User: The target is a dienelactone hydrolase family protein from bacteria: MDNAVAVGYCFGGAAVLELAHSGASLRGIVSVHGGLETPAGQDYQQTQANLLIQHGSADQAVSLGQFAALIAELESAGIKHEATSYSGAPHAFSVFGSDNYRADADAKAWQRFTEFLGEVTRG

The starting design is a 68-residue minibinder: MKKILKRLKKFLKKQGIKDAELIIKKDSIIIIVYEKGYLIIYEIKSKGELISFEKFIKKLKKLYPFNN

How does it sit on the target?

Reply: It has no reliably predicted placement. All structures and binding effects here come from evaluating computer-modelled interfaces, and none is measured.

User: Is I30N/F56W/Y64H predicted to bind better than the start, worse, or the same?

Reply: These binder residues lie in strand 2, helix 2 and a loop, respectively, without dependable contacts. The prediction is about the same. Two more polar side chains and a larger ring leave the placement unresolved.

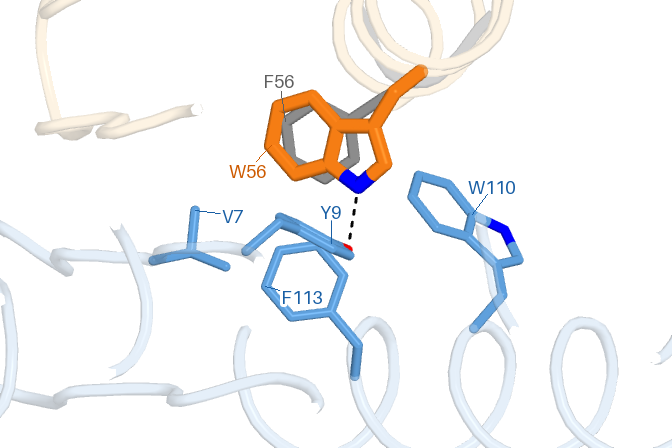
F56W near target V7, Y9, W110 and F113, with the old side chain gray, the new one orange and target residues blue. Each close-up shows one of several predicted models, with close polar atoms joined by dashes; some don't hold up in repeat predictions, and the text doesn't count them.

User: If we introduce I41D/F56M, should we expect improvement?

Reply: Binder I41 is in strand 3 and, like F56, has no clear partner. No, expect a decline. Aspartate generally suits strands poorly, which may contribute, but the pose stays uncertain and neither mutation is isolated.

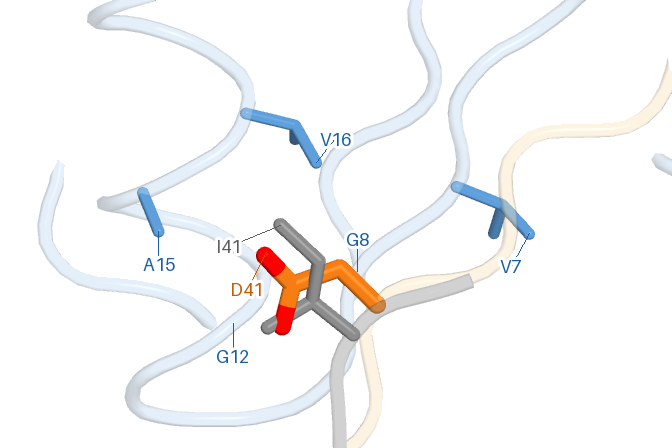
I41D with target V7, G12, A15 and V16.

User: What's the likely effect of F56I alone?

Reply: This swaps the helix 2 ring for a smaller, branched side chain. Likely a loss in binding. There are no trustworthy contacts to explain it, though the ring may be useful.

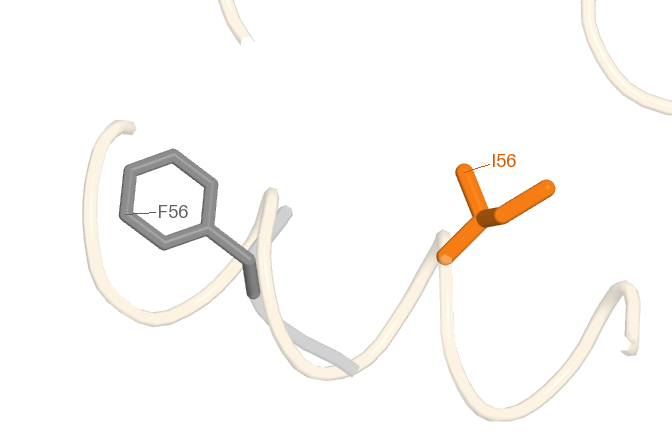
F56I, with the old binder overlaid on the new pose and no target residue near enough to draw.

User: What would you expect G37T/I40W to do to binding strength?

Reply: Binder G37 is in a loop and I40 in strand 3, neither with an established contact. The pair probably weakens binding. Both add bulk, but with the placement still unsettled, the cause is unclear.

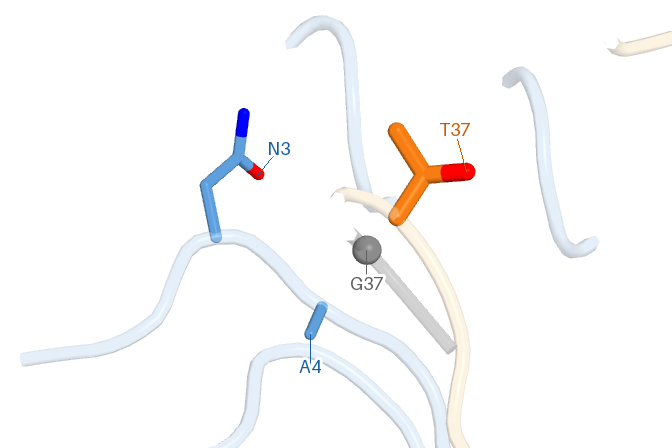
G37T beside target N3 and A4.

User: How would you characterise the impact of K59I on the bound state?

Reply: Binder K59 is a charged helix 2 residue with no assignable partner. The bound state is predicted to be destabilised. The extra hydrophobic surface brings no definite pose, so contacts offer no explanation.

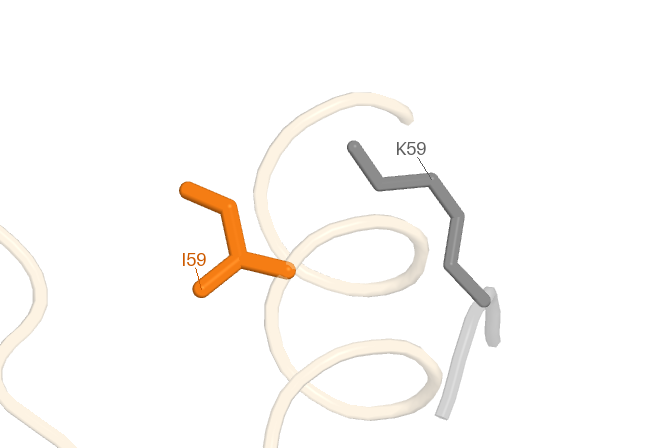
K59I, with the old binder superimposed on the new pose and no target residue within drawing range.

User: Is Y42W/G48N better, worse or the same as the running best?

Reply: That is still the start, where Y42 in strand 3 and G48 in helix 2 lack reliable contacts. The mutant is predicted to be far better and becomes the running best. A defined pose appears, with binder W42 against target Y9 and binder N48 against target G97. Strand 3 pairs with the target's strand through backbone hydrogen bonds to V5, V7 and Y9. The larger ring may improve packing, and replacing glycine may steady the helix, but their contributions cannot be separated.

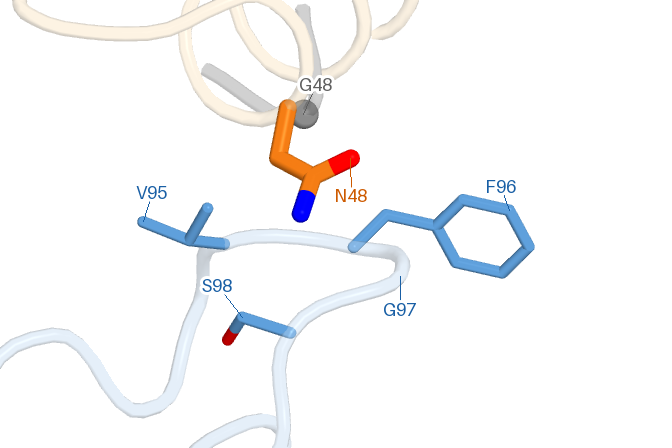
G48N beside target V95, F96, G97 and S98.

User: If we add S52N/F56W, should the binder improve?

Reply: In helix 2, binder S52 hydrogen-bonds to the backbone of target F96, while binder F56 rests against target Y9, W110 and F113. No, expect a decline. N52 keeps the bond, and W56 adds contact with target V7 and a hydrogen bond to Y9. Despite other gains, binder N48, E49 and K55 lose their packing on the target's V95–G97 loop, suggesting that the larger residues shift the helix.

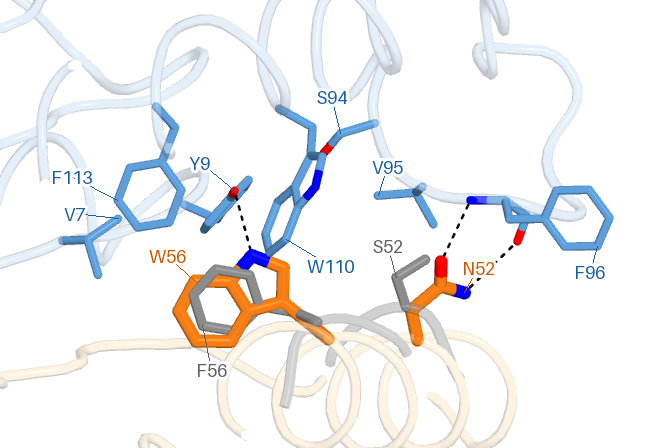
F56W and S52N among target Y9, V95, F96, W110 and F113.

User: What's the likely effect of E43I?

Reply: Binder E43, in strand 3, lies against target F11. Likely a large loss in binding. I43 still touches F11, so the contacts don't explain it. A long, flexible side chain with a polar tip may fit better here.

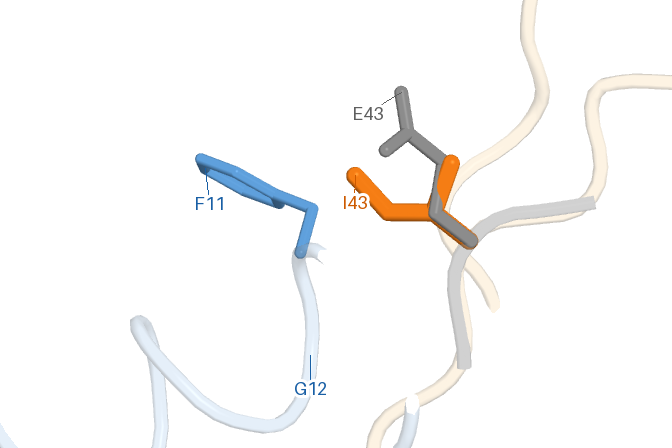
E43I next to target F11 and G12.

User: What should I41L/F56Y do to binding strength?

Reply: Binder I41 pairs with the backbone of target V7 and Y9 and nestles against helical G12, A15 and V16, while binder F56 meets the target's aromatic cluster. Binding probably weakens greatly. L41 keeps the pairing but loses A15 and V16, and Y56 retains its partners. Leucine's different branching may fit poorly, or tyrosine's hydroxyl may be costly to bury.

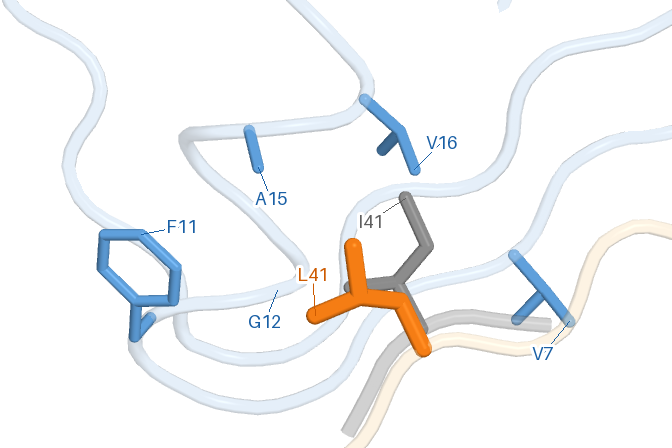
I41L with target V7, G12, A15 and V16.

User: How does Y38L/L39Y/F56I affect the bound state?

Reply: In strand 3, binder Y38 touches target L117, and binder L39 pairs with target V5 and V7 while covering A6. Binder F56 contacts target Y9, W110 and F113. The modelled complex is destabilised. L38 trades L117 for target V5, V7 and F113, Y39 adds target L26, and I56 loses F113. Removing the ring at 56 may contribute, as F56I alone also fares worse.

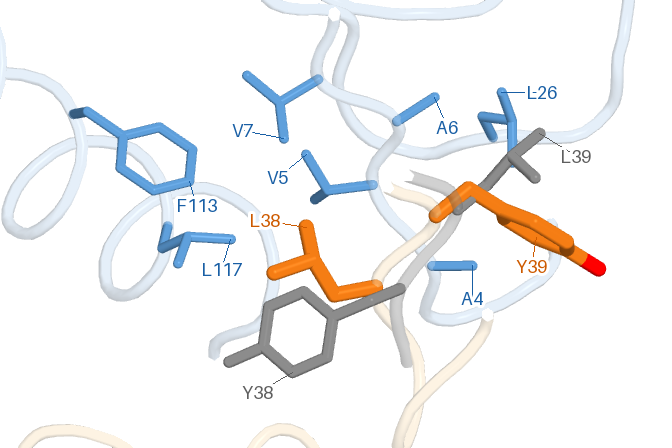
L39Y and Y38L among target V5, A6, V7, L26, F113 and L117.

User: Is N48L better, worse or the same for binding?

Reply: Binder N48 sits against target G97. The prediction is about the same, so N48 stays. L48 touches target G97 and S98, which suggests the amide is not essential.

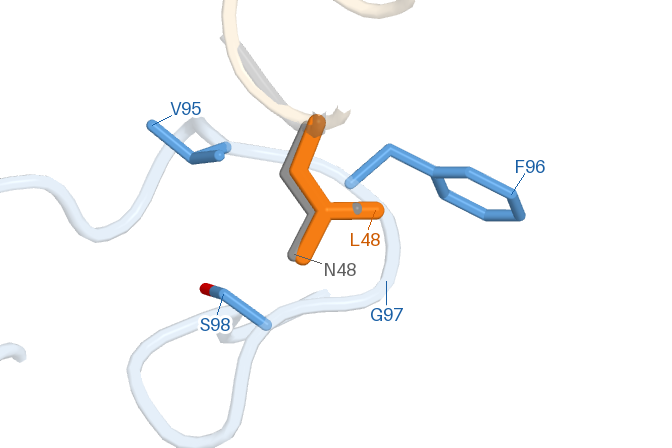
N48L by the target's V95–S98 loop.

User: Should we expect improvement from G37N/E43L/S52E?

Reply: Binder G37 and S52 hydrogen-bond to the backbone of target V5 and F96, respectively, and binder E43 touches target F11. No, expect a steep decline. The binder no longer has a dependable pose. L43 may share isoleucine's drawback, or glutamate may not fit in serine's place, but neither is isolated.

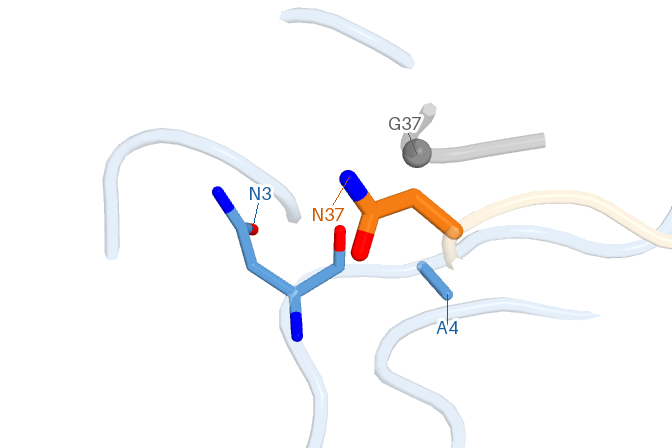
G37N near target N3 and A4.

User: What's the likely effect of L39M/I41K?

Reply: Both binder residues pair with the target strand, with L39 over target A6 and I41 against target G12, A15 and V16. Likely a large loss in binding. The placement becomes uncertain, plausibly because lysine brings a charge into a nonpolar patch.

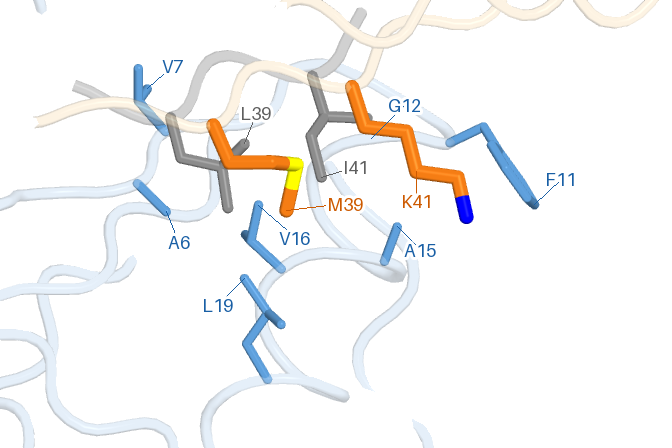
I41K and L39M with target A6, G12, A15 and V16.

User: What would L39M/I40T/I41K do to binding strength?

Reply: This also changes binder I40, which rests on target V7. It probably weakens binding severely. Again no clear pose emerges. Threonine offers less hydrophobic surface and does not rescue the other two mutations.

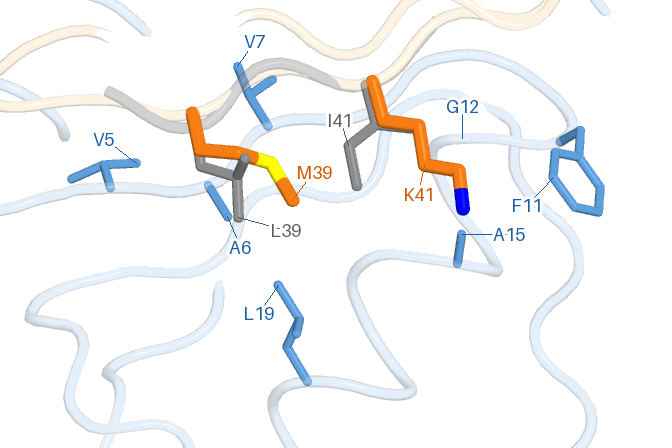
I41K and L39M with target V5, A6, V7, G12 and A15.

User: How would you characterise the impact of W42F/E43K/K55R?

Reply: Binder W42, E43 and K55 touch target Y9, F11 and F96, respectively. The predicted bound state is essentially unaltered, and the running best stays. Each replacement keeps its partner, and binder F56 gains target V7. Position 43 seems to accept either charge, at least in this combination.

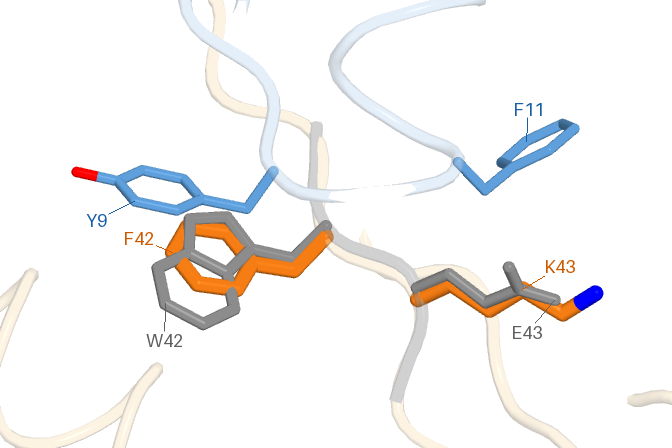
E43K and W42F beside target Y9 and F11.

User: Is Y38F better, worse or the same as the running best?

Reply: Binder Y38 leans on L117 in a target helix. The mutant is predicted to be better, so Y38F is carried forward with Y42W/G48N. F38 keeps L117 and also reaches target V5. Dropping the hydroxyl probably suits these nonpolar neighbours.

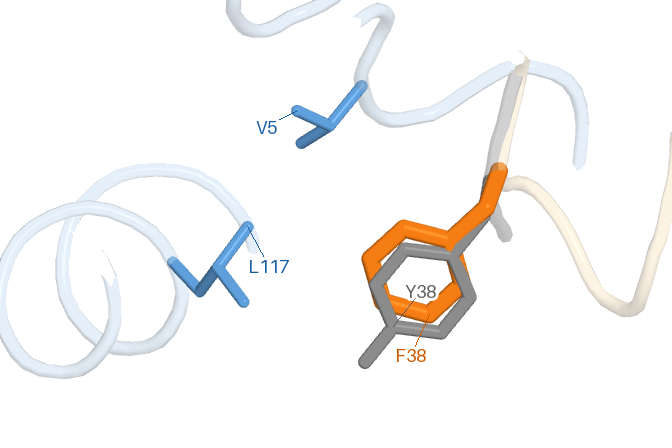
Y38F with target V5 and L117.

User: If we introduce I41V, should the binder improve?

Reply: The side chain of binder I41 covers target G12, A15 and V16. No, expect no meaningful change, so I41 stays. V41 loses A15 but preserves the rest, including the backbone pairing. Valine branches like isoleucine, which may be why it is tolerated.

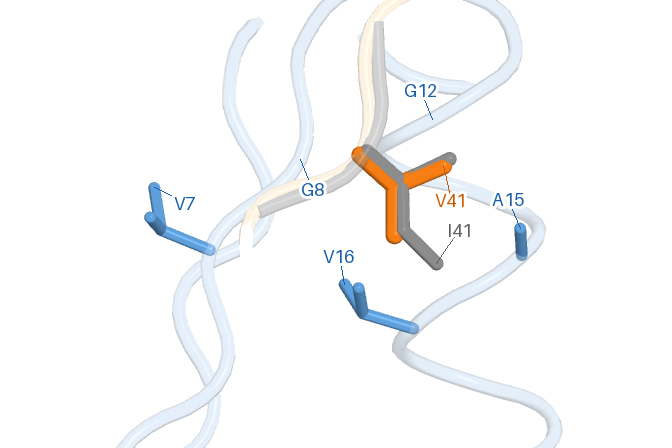
I41V facing target G12, A15 and V16.

User: What's the likely effect of G37V/E43V/S52Y?

Reply: Binder G37 now bonds to the backbone of target A4 and V5, while binder E43 and S52 still meet target F11 and F96. Likely a large loss in binding. The pose becomes unreliable. Valine at 43 may behave like isoleucine, and tyrosine at 52 may crowd the target loop, though any of the three could be responsible.

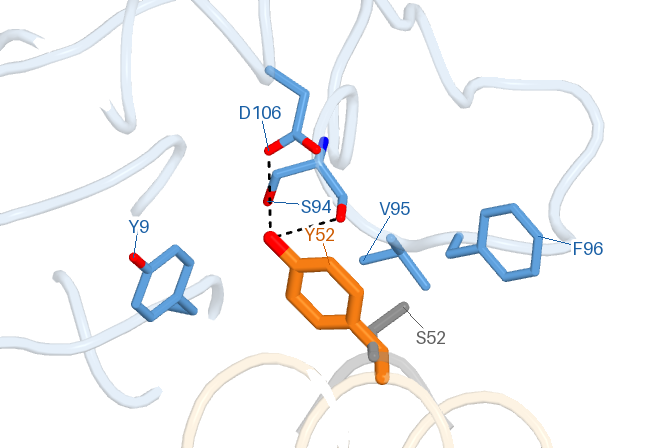
S52Y near target Y9, V95, F96 and D106.

User: What would you expect G37R/E49V/K55I to do to binding?

Reply: Binder G37 pairs with target A4 and V5, and binder E49 and K55, in helix 2, touch target V95 and F96. The mutations probably strengthen binding, giving a new running best. R37 loses the A4 bond but keeps V5, lies against target T121 and hydrogen-bonds to the backbone of target G123. V49 and I55 retain their partners. Arginine's reach or the better hydrophobic match along the helix could explain the gain.

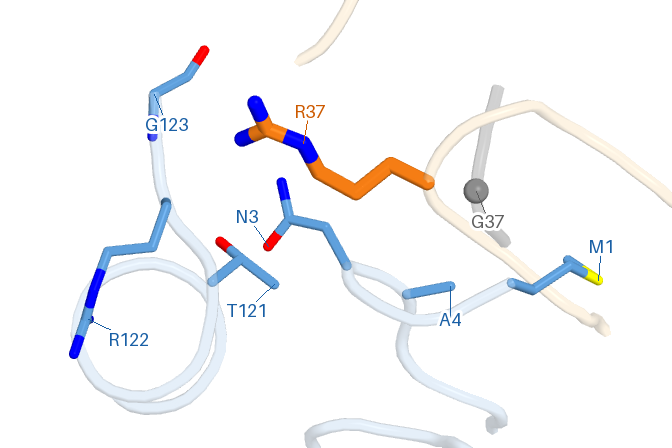
G37R with target A4, T121, R122 and G123.

User: Which design ranks highest overall?

Reply: The one carrying G37R/Y38F/Y42W/G48N/E49V/K55I, which has a confidently modelled interface and is predicted to bind far better than the start: MKKILKRLKKFLKKQGIKDAELIIKKDSIIIIVYEKRFLIIWEIKSKNVLISFEIFIKKLKKLYPFNN

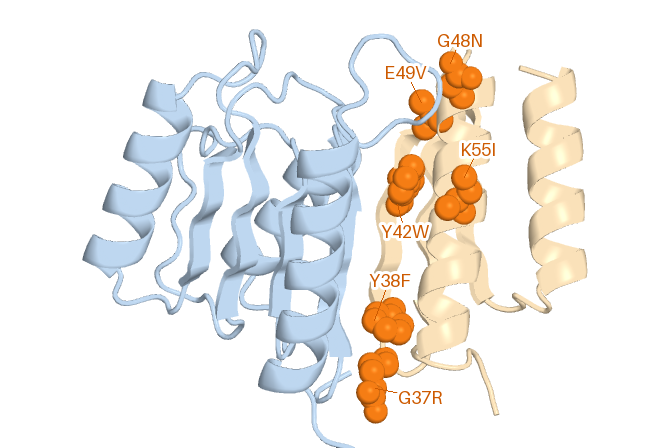
The whole complex, with the target pale blue, the binder pale orange and side chains that differ from the start as orange spheres.

User: What does this target want from a binder?

Reply: The predictions favor a strand that pairs with target V5, V7 and Y9 through the backbone of binder positions 37, 39 and 41. Along it, they favor phenylalanine at 38 for target L117, nonpolar residues at 39 and 40 for target A6 and V7, and isoleucine or valine at 41 for the target's G12–V16 patch. An aromatic ring at 42 suits target Y9, and a long, charged side chain at 43 suits target F11.

On binder helix 2, they favor keeping F56 against target Y9, W110 and F113, and a small serine at 52 to bond with the backbone of target F96. Asparagine or leucine serves at 48. Binder V49 and I55, facing target V95 and F96, are favored as a set with R37.

The predictions argue against isoleucine at 43 and, in the starting design, at 56 or 59. Charge at 41, larger residues at 52 and other short hydrophobic residues at 43 also look worth avoiding, although that evidence comes only from combined mutations.